The target was a CRP-like cAMP-binding protein from Hyphomicrobiales.

Target sequence: MAEHHDYFLRKLRLGIELSQADRAALVGLCTPVRRVEPRTDLADEGSPRGGLILVLSGWACRYRVLANGNRQITGLLLPGDFSQPFGITPQRWSCSLMALTPATVCELSPRALRSLALAHPTIEDALWLDLYLERDLASELIVSLGRRSASERLACMLCEIYSRLKAVGLVDERSFDLPVTQADLADLLGLSAVHINRSLMDLRRRRLITWHGRRFEILRLRELLDLAQFEPVHSASLLSGTPELAHG

Starting nanobody, numbered sequentially along the chain: QVQLQESGGGLVQAGGSLRLSCAASGRISSMILMGWYRQAPGKERELVATIFQSGGTNYADSVRGRFTIARDNAKNTVYLQMNSLNPEDTAVYYCNALQFDRDELTYELYWGQGTQVTVSS

A model of the two together, with the target as the first chain:
Amino acid sequence: MAEHHDYFLRKLRLGIELSQADRAALVGLCTPVRRVEPRTDLADEGSPRGGLILVLSGWACRYRVLANGNRQITGLLLPGDFSQPFGITPQRWSCSLMALTPATVCELSPRALRSLALAHPTIEDALWLDLYLERDLASELIVSLGRRSASERLACMLCEIYSRLKAVGLVDERSFDLPVTQADLADLLGLSAVHINRSLMDLRRRRLITWHGRRFEILRLRELLDLAQFEPVHSASLLSGTPELAHG
Amino acid sequence: QVQLQESGGGLVQAGGSLRLSCAASGRISSMILMGWYRQAPGKERELVATIFQSGGTNYADSVRGRFTIARDNAKNTVYLQMNSLNPEDTAVYYCNALQFDRDELTYELYWGQGTQVTVSS
Repeated sequence: MAEHHDYFLRKLRLGIELSQADRAALVGLCTPVRRVEPRTDLADEGSPRGGLILVLSGWACRYRVLANGNRQITGLLLPGDFSQPFGITPQRWSCSLMALTPATVCELSPRALRSLALAHPTIEDALWLDLYLERDLASELIVSLGRRSASERLACMLCEIYSRLKAVGLVDERSFDLPVTQADLADLLGLSAVHINRSLMDLRRRRLITWHGRRFEILRLRELLDLAQFEPVHSASLLSGTPELAHG
Repeated sequence: QVQLQESGGGLVQAGGSLRLSCAASGRISSMILMGWYRQAPGKERELVATIFQSGGTNYADSVRGRFTIARDNAKNTVYLQMNSLNPEDTAVYYCNALQFDRDELTYELYWGQGTQVTVSS
């Protein structure tokens, strides 16, 4: 029972200490657990919505299909991720959801989760932190689509995936499972499959990554971050405005 | 890599005030969330107040209206102003901070050593 929720609890506990009672209450909302096959739609855009879907294991994505048939993946759902923000309960799905791998999921009542958060400030903070981080991911994708080249977008997304998996304990050194297709990456990054393949070959030629089967490794993290146009630590002390200890 | 140092604790009479400070030093990156927790003898550590880098705050019900959390991002310091103290506020108060290290792509949670607050009748 508790093993199904380990990644979810790890993610919520990134910056918030949850009591035994808090963890038990959250786990109590996450039932029943069900298994889903890869490439199975979990929700269809516009259909009636029952509740939040939580990914307990495996990967899923949010996507939309435009009138011309083109698919845009708007986000990846990794272990511990919610389908939508906890505080909004629209009557219909605003996007489609699909499992990318074999996955286990559960459905949570948004009203029950909101009531729990109101009664428990630690749970409320953990859910707000999760929402804050999700917003930052969406903002970074917008920056990529608007200002990064194909190779830069790919580098940025790989760093993001690495960071998210590391946060829940799914990275060994700099190695992790990357069970997505090049077509999925293309639809996530607004590129053709040809551009994705060429960009991957470039990263391999530069000895920045390896990718064999599902197993991915970052060989040179600093150089991959530089390619991604990530700002280094302390050079972006934007709010503090002081570079003294930030360059230490 | 980051050290958190609390100060400002001590002994105070019921109805009094104290101001706690917690300064972060070391390899500072993006301090997403800072907060105060407390632990009374025989009890679990509980959240008191938190503040996001953007300024959003949250408070435990038992302290709402009496305590105020604030942060100075330029000094990487978080403060807890504690007013109308009562004996039930007696505890060791711990600062914590969540940072995202952009060079290592890690979320890092740090805790201070704690400072004692004692409220006498």

Every structure and binding outcome below was predicted by computation, and none was measured in an experiment.

The first round, D101Y+D103V+T106M in CDR3, was predicted to bind far worse than the starting design, which remained the reference. Binder D103 had formed a salt bridge with target R222 and a hydrogen bond to the target's V233 backbone, and valine could make neither. M106 lost threonine's contact with target K166, Y101 found no lasting partner, and other binder residues let go of target S163, A167 and V233. The damage could not be assigned to any one substitution.

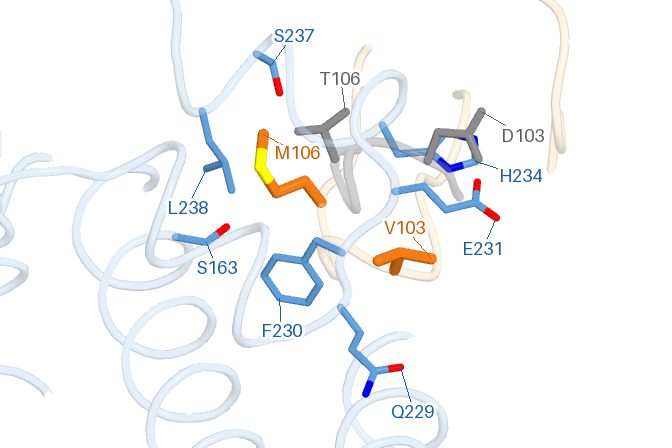
D103V and T106M near target S163, E231 and H234, with the old binder overlaid on the new pose (old side chains gray, new ones orange, target residues blue). Each close-up shows one of several predicted models, with close polar atoms joined by dashes; the text follows the consensus of the predictions, so the two can differ.

I32L, in CDR1, left predicted binding about the same and was not kept. Isoleucine had rested against target Y132, whereas leucine only grazed target H234. New contacts with target P121 and P232 may have offset the losses there and at target S163 and V233.

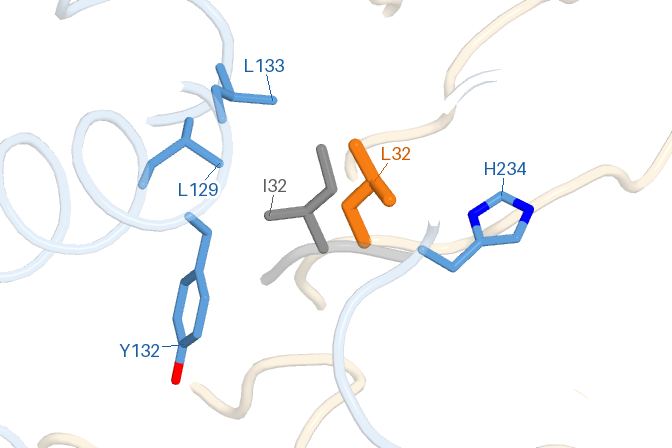
I32L with target L129, Y132, L133 and H234.

The predicted effect of R102L was negative. This CDR3 arginine had only brushed target L225, E231 and V233, and leucine settled against target P232. However, the pose moved, costing binder S29 and L33 their contacts and binder D103 its hydrogen bond. The local nonpolar contact apparently did not repay that disturbance.

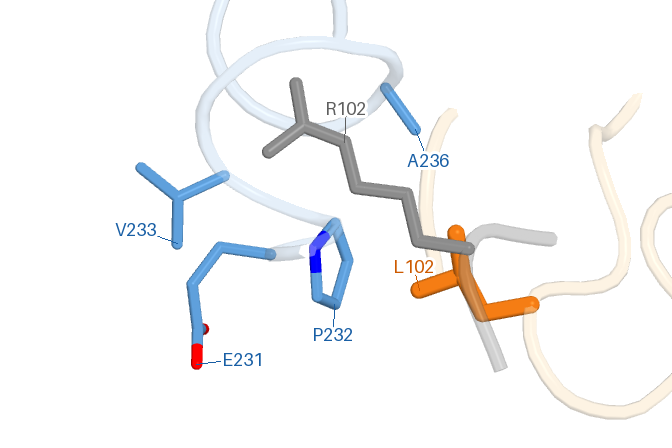
R102L beside target E231, P232 and V233.

With F52L in CDR2, the nanobody was predicted to bind much worse. The phenylalanine ring had spanned W128, L129 and Y132 on a target helix, while leucine reached only Y132. Since both side chains are hydrophobic, this patch probably needed the breadth of a flat aromatic ring.

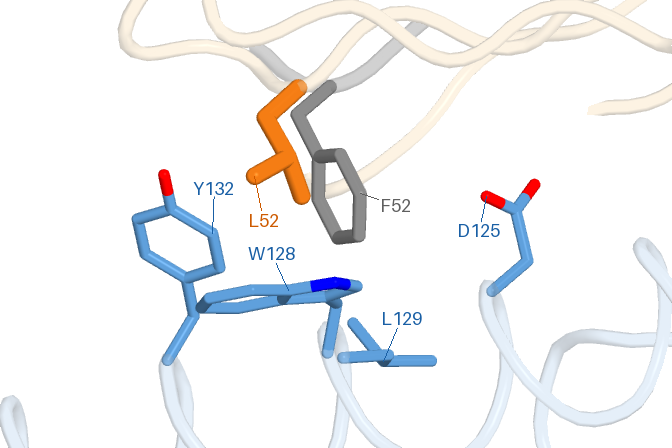
F52L with target D125, W128, L129 and Y132.

D101E made no appreciable predicted difference, so the starting design stayed the reference. Aspartate had scarcely reached target V233, and glutamate kept the charge without finding a partner. Binder D103 lost its hold on target V233, and binder F100 on target S163, suggesting that those contacts were dispensable.

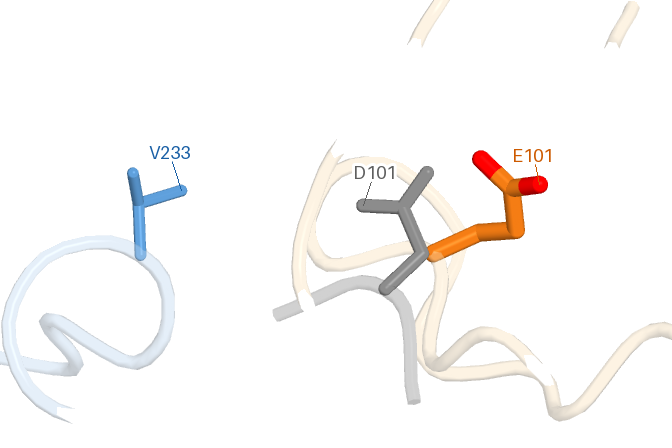
D101E near target V233.

Next came I32H+N58G+E104I, with a strongly negative predicted effect. No reliable binding geometry emerged, so only the old contacts offered clues. Binder N58 had hydrogen-bonded to target D125 and the P121 backbone, which required a side chain that glycine lacks. Histidine brought polarity to a position that had leaned on target Y132, while binder E104 had been peripheral. Losing the asparagine was a plausible but unisolated cause.

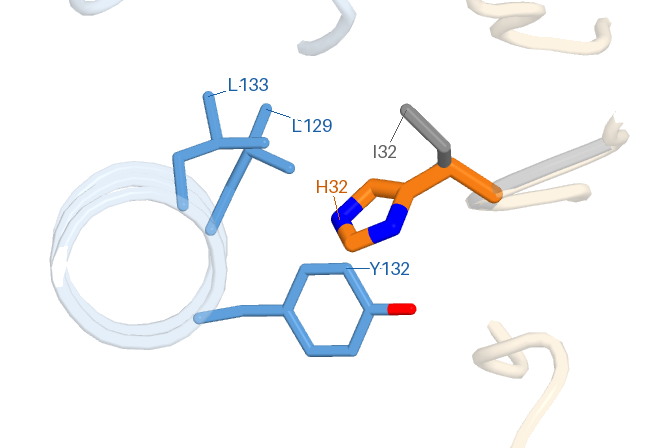
I32H, overlaid on the earlier design's pose, with target L129, Y132 and L133.

M34V was predicted to bind better and became the reference. Neither side chain at this CDR1 position made lasting contact with the target. Position 34 usually points into a nanobody's core, so the smaller valine may have adjusted how the loops sat. Binder F52 gained contact with target D125, binder N58 a hydrogen bond to target E124, and binder R102 contact with target P232. Binder S29 and D103 both released target V233.

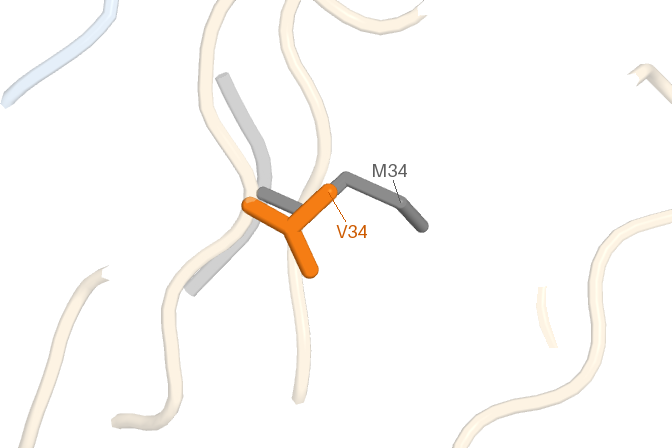
M34V, with no target residue close enough to be drawn.

Built on that reference, L33F+Q53N+Y107I was predicted to bind far worse, and its placement on the target was uncertain. Binder L33 had lain against target I16, Q53 had hydrogen-bonded to target Y132, and Y107 had covered target L14 and L133. Crowding at 33, shorter reach at 53 or loss of the ring at 107 could each have contributed.

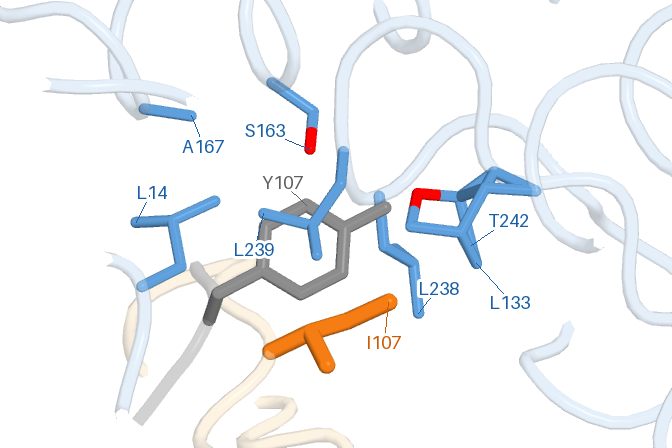
Y107I among target L14, L133, S163 and A167.

For T50R+F52N+N96L, the predicted effect was again strongly negative, with no trustworthy pose. Binder T50 had hydrogen-bonded to target D125 at close range, where arginine may have been too bulky despite its complementary charge. Asparagine at 52 removed the ring covering target W128 and L129, already a costly loss in F52L. Binder N96 had only skimmed target G15, and its share in the result was unknown.

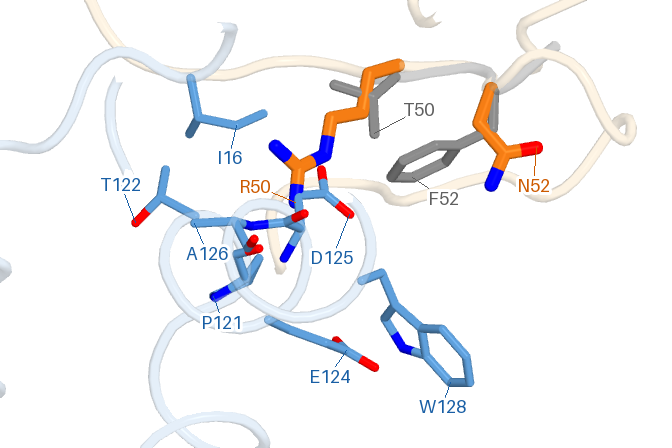
T50R and F52N, overlaid on the earlier design's pose, near target T122, D125 and W128.

Predicted binding was essentially unchanged by Q53S, which was not carried forward. The pose shifted, but serine hydrogen-bonded to target Y132 just as glutamine had. A shorter polar side chain could evidently serve here, which made reach alone a weaker explanation for the earlier result involving Q53N.

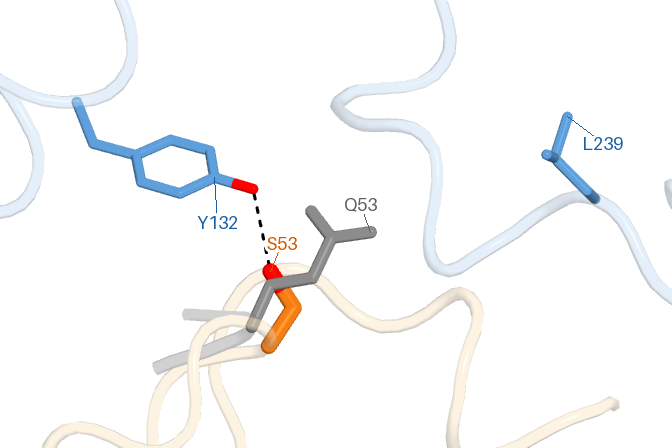
Q53S with target Y132 and L239.

The L105D variant was predicted to bind far worse. This CDR3 leucine had nestled among target C159, Y162, S163, L225 and F230, with its backbone hydrogen-bonded to S163. With aspartate, the complex could not be modelled reliably. The likely reason was the cost of stripping water from a carboxylate to bury it in a largely nonpolar pocket.

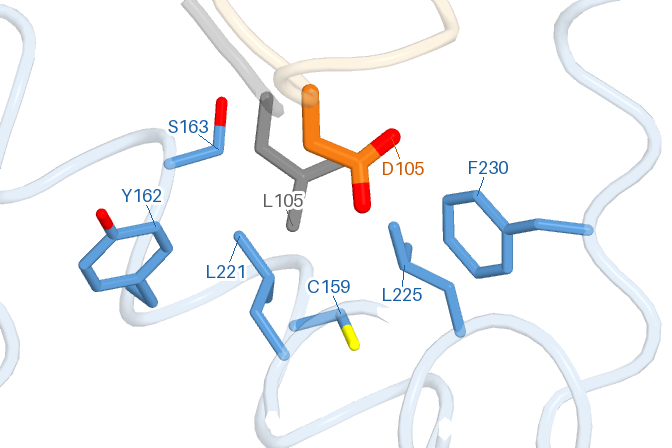
L105D, overlaid on the earlier design's pose, among target C159, Y162, S163, L221, L225 and F230.

L33I+D101N+D103E had a positive predicted effect, and all three substitutions joined M34V in the reference. Binder I33 touched target G15 and I16 only lightly, where leucine had sat firmly against I16. N101 shed a negative charge and still had no partner. E103, like the aspartate before it, stayed loosely near target L221, R222 and L225. These contacts did not explain the gain, and no single substitution could be credited.

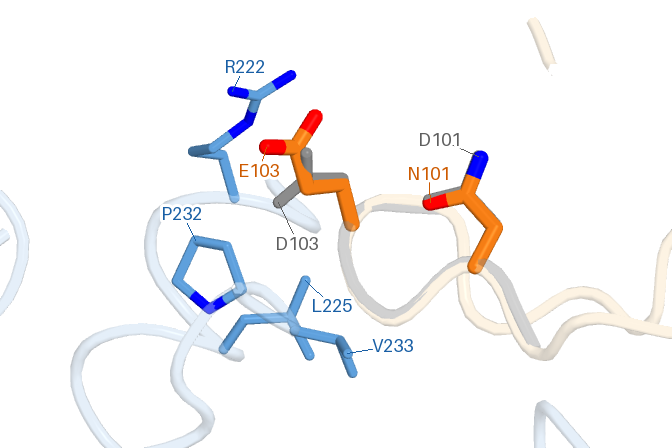
D103E and D101N near target R222, L225, P232 and V233.

The following round, T50N+Y59F+L98R, was predicted to bind much worse and gave no dependable pose. Binder L98 had fitted against target L14, G15 and L129, an unpromising setting for a long, charged arginine. T50N also altered a hydrogen-bond partner of target D125, while Y59F removed a hydroxyl from a residue only marginally touching target P121. The arginine was a reasonable suspect, although it was not tested alone.

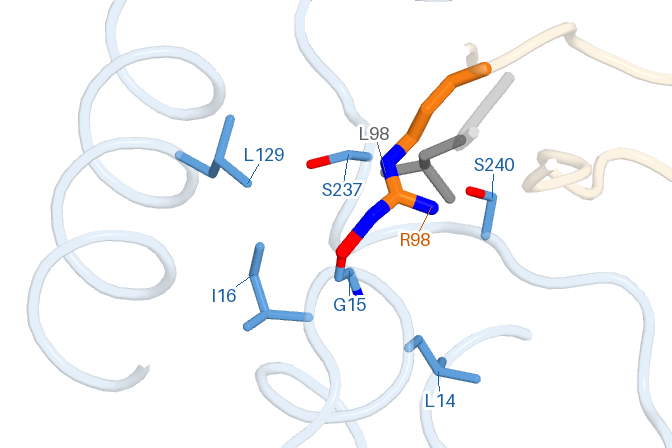
L98R near target L14, G15, I16 and L129.

R27G was predicted to be roughly neutral, and the reference kept its arginine. That CDR1 side chain had touched S237 in the target's C-terminal tail, whereas glycine made no stable contact. This outlying interaction seemed to contribute little.

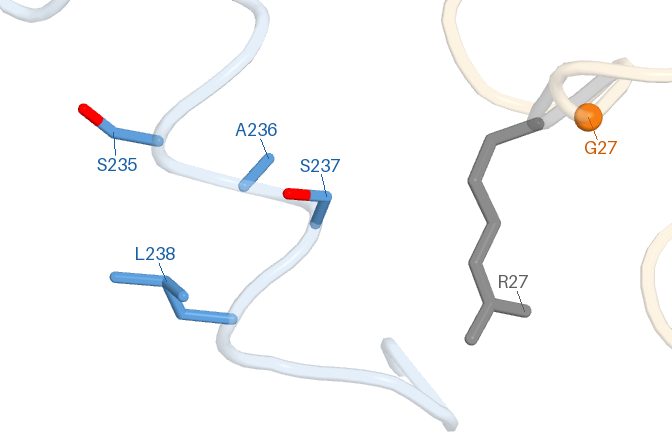
R27G beside target S235, A236, S237 and L238.

With S54P in CDR2, the design was predicted to bind better and took over as the reference. Serine's hydrogen bond to target Y132 gave way to proline resting against the same tyrosine. Proline rings pair well with aromatic ones, and the restricted backbone may also have steadied the loop. Elsewhere, binder I32 reached target H234 and binder F100 reached target F230 and P232, although the backbone of binder L105 lost its hydrogen bond to target S163.

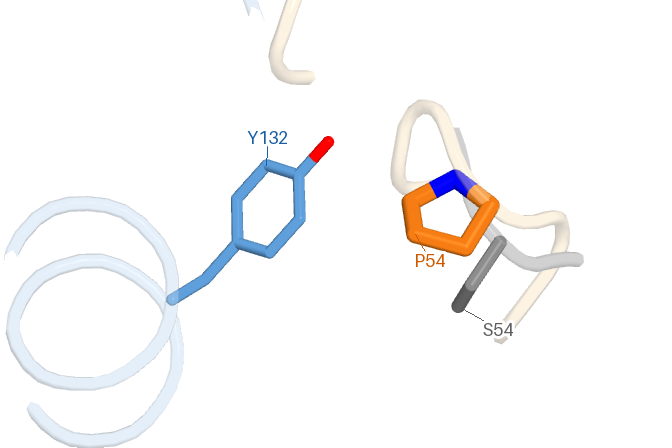
S54P with target Y132.

S29Q+N101D+L109M had a large negative predicted effect. Local changes were modest: binder Q29 only grazed the target's tail, D101 had no partner, and M109 touched target G15 as leucine had. Further away, binder E44 lost its hydrogen bond to the target's Q20 backbone, and binder F100 and R102 lost target H234 and E231, respectively. Restoring the charge at 101 may have mattered, but the contacts did not identify a cause.

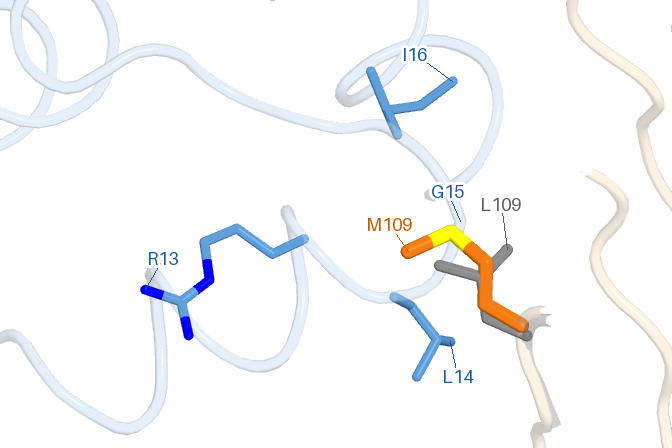
L109M near target R13, L14, G15 and I16.

L98V was predicted to bind far worse than the reference. Leucine had bridged target L14, G15 and L129, but the shorter valine reached only G15. Binder I32 and F100 also lost contacts, and the return of the hydrogen bond between binder L105 and target S163 did not compensate. Position 98 appeared to need leucine's length as well as its hydrophobicity.

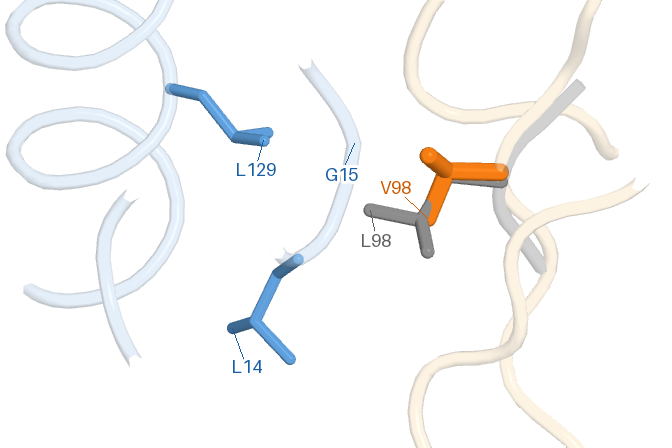
L98V with target L14, G15 and L129.

The best design overall carried L33I+M34V+S54P+D101N+D103E. It was predicted to bind far better than the starting nanobody, with a confidently modelled interface.

Its sequence: QVQLQESGGGLVQAGGSLRLSCAASGRISSMIIVGWYRQAPGKERELVATIFQPGGTNYADSVRGRFTIARDNAKNTVYLQMNSLNPEDTAVYYCNALQFNREELTYELYWGQGTQVTVSS

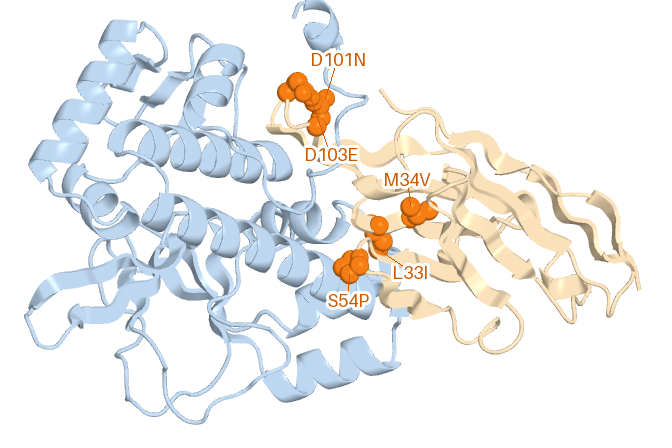
The whole final complex, with the target pale blue, the binder pale orange and side chains that differ from the start shown as orange spheres.

For this target, the predictions favored well-fitted hydrophobic side chains at three binder positions: an aromatic ring at 52 over target W128 and L129, leucine at 98 reaching target L14 and L129, and leucine at 105 in the pocket lined by target C159, Y162, L225 and F230. Proline at 54 against target Y132 and valine at 34 each improved predicted binding individually, while I33, N101 and E103 were supported only as a set.

The best model also retained binder T50 and N58 as small polar partners for target D125, Y37 and R45 at target E17, and the rings of F100 and Y107 near target H234, though none of these was varied alone. Binder positions 27, 32, 53 and 101 tolerated the single substitutions tried. The predictions argued against shrinking the side chains at 52 or 98, putting a negative charge at 105, or trading the arginine at 102 for leucine.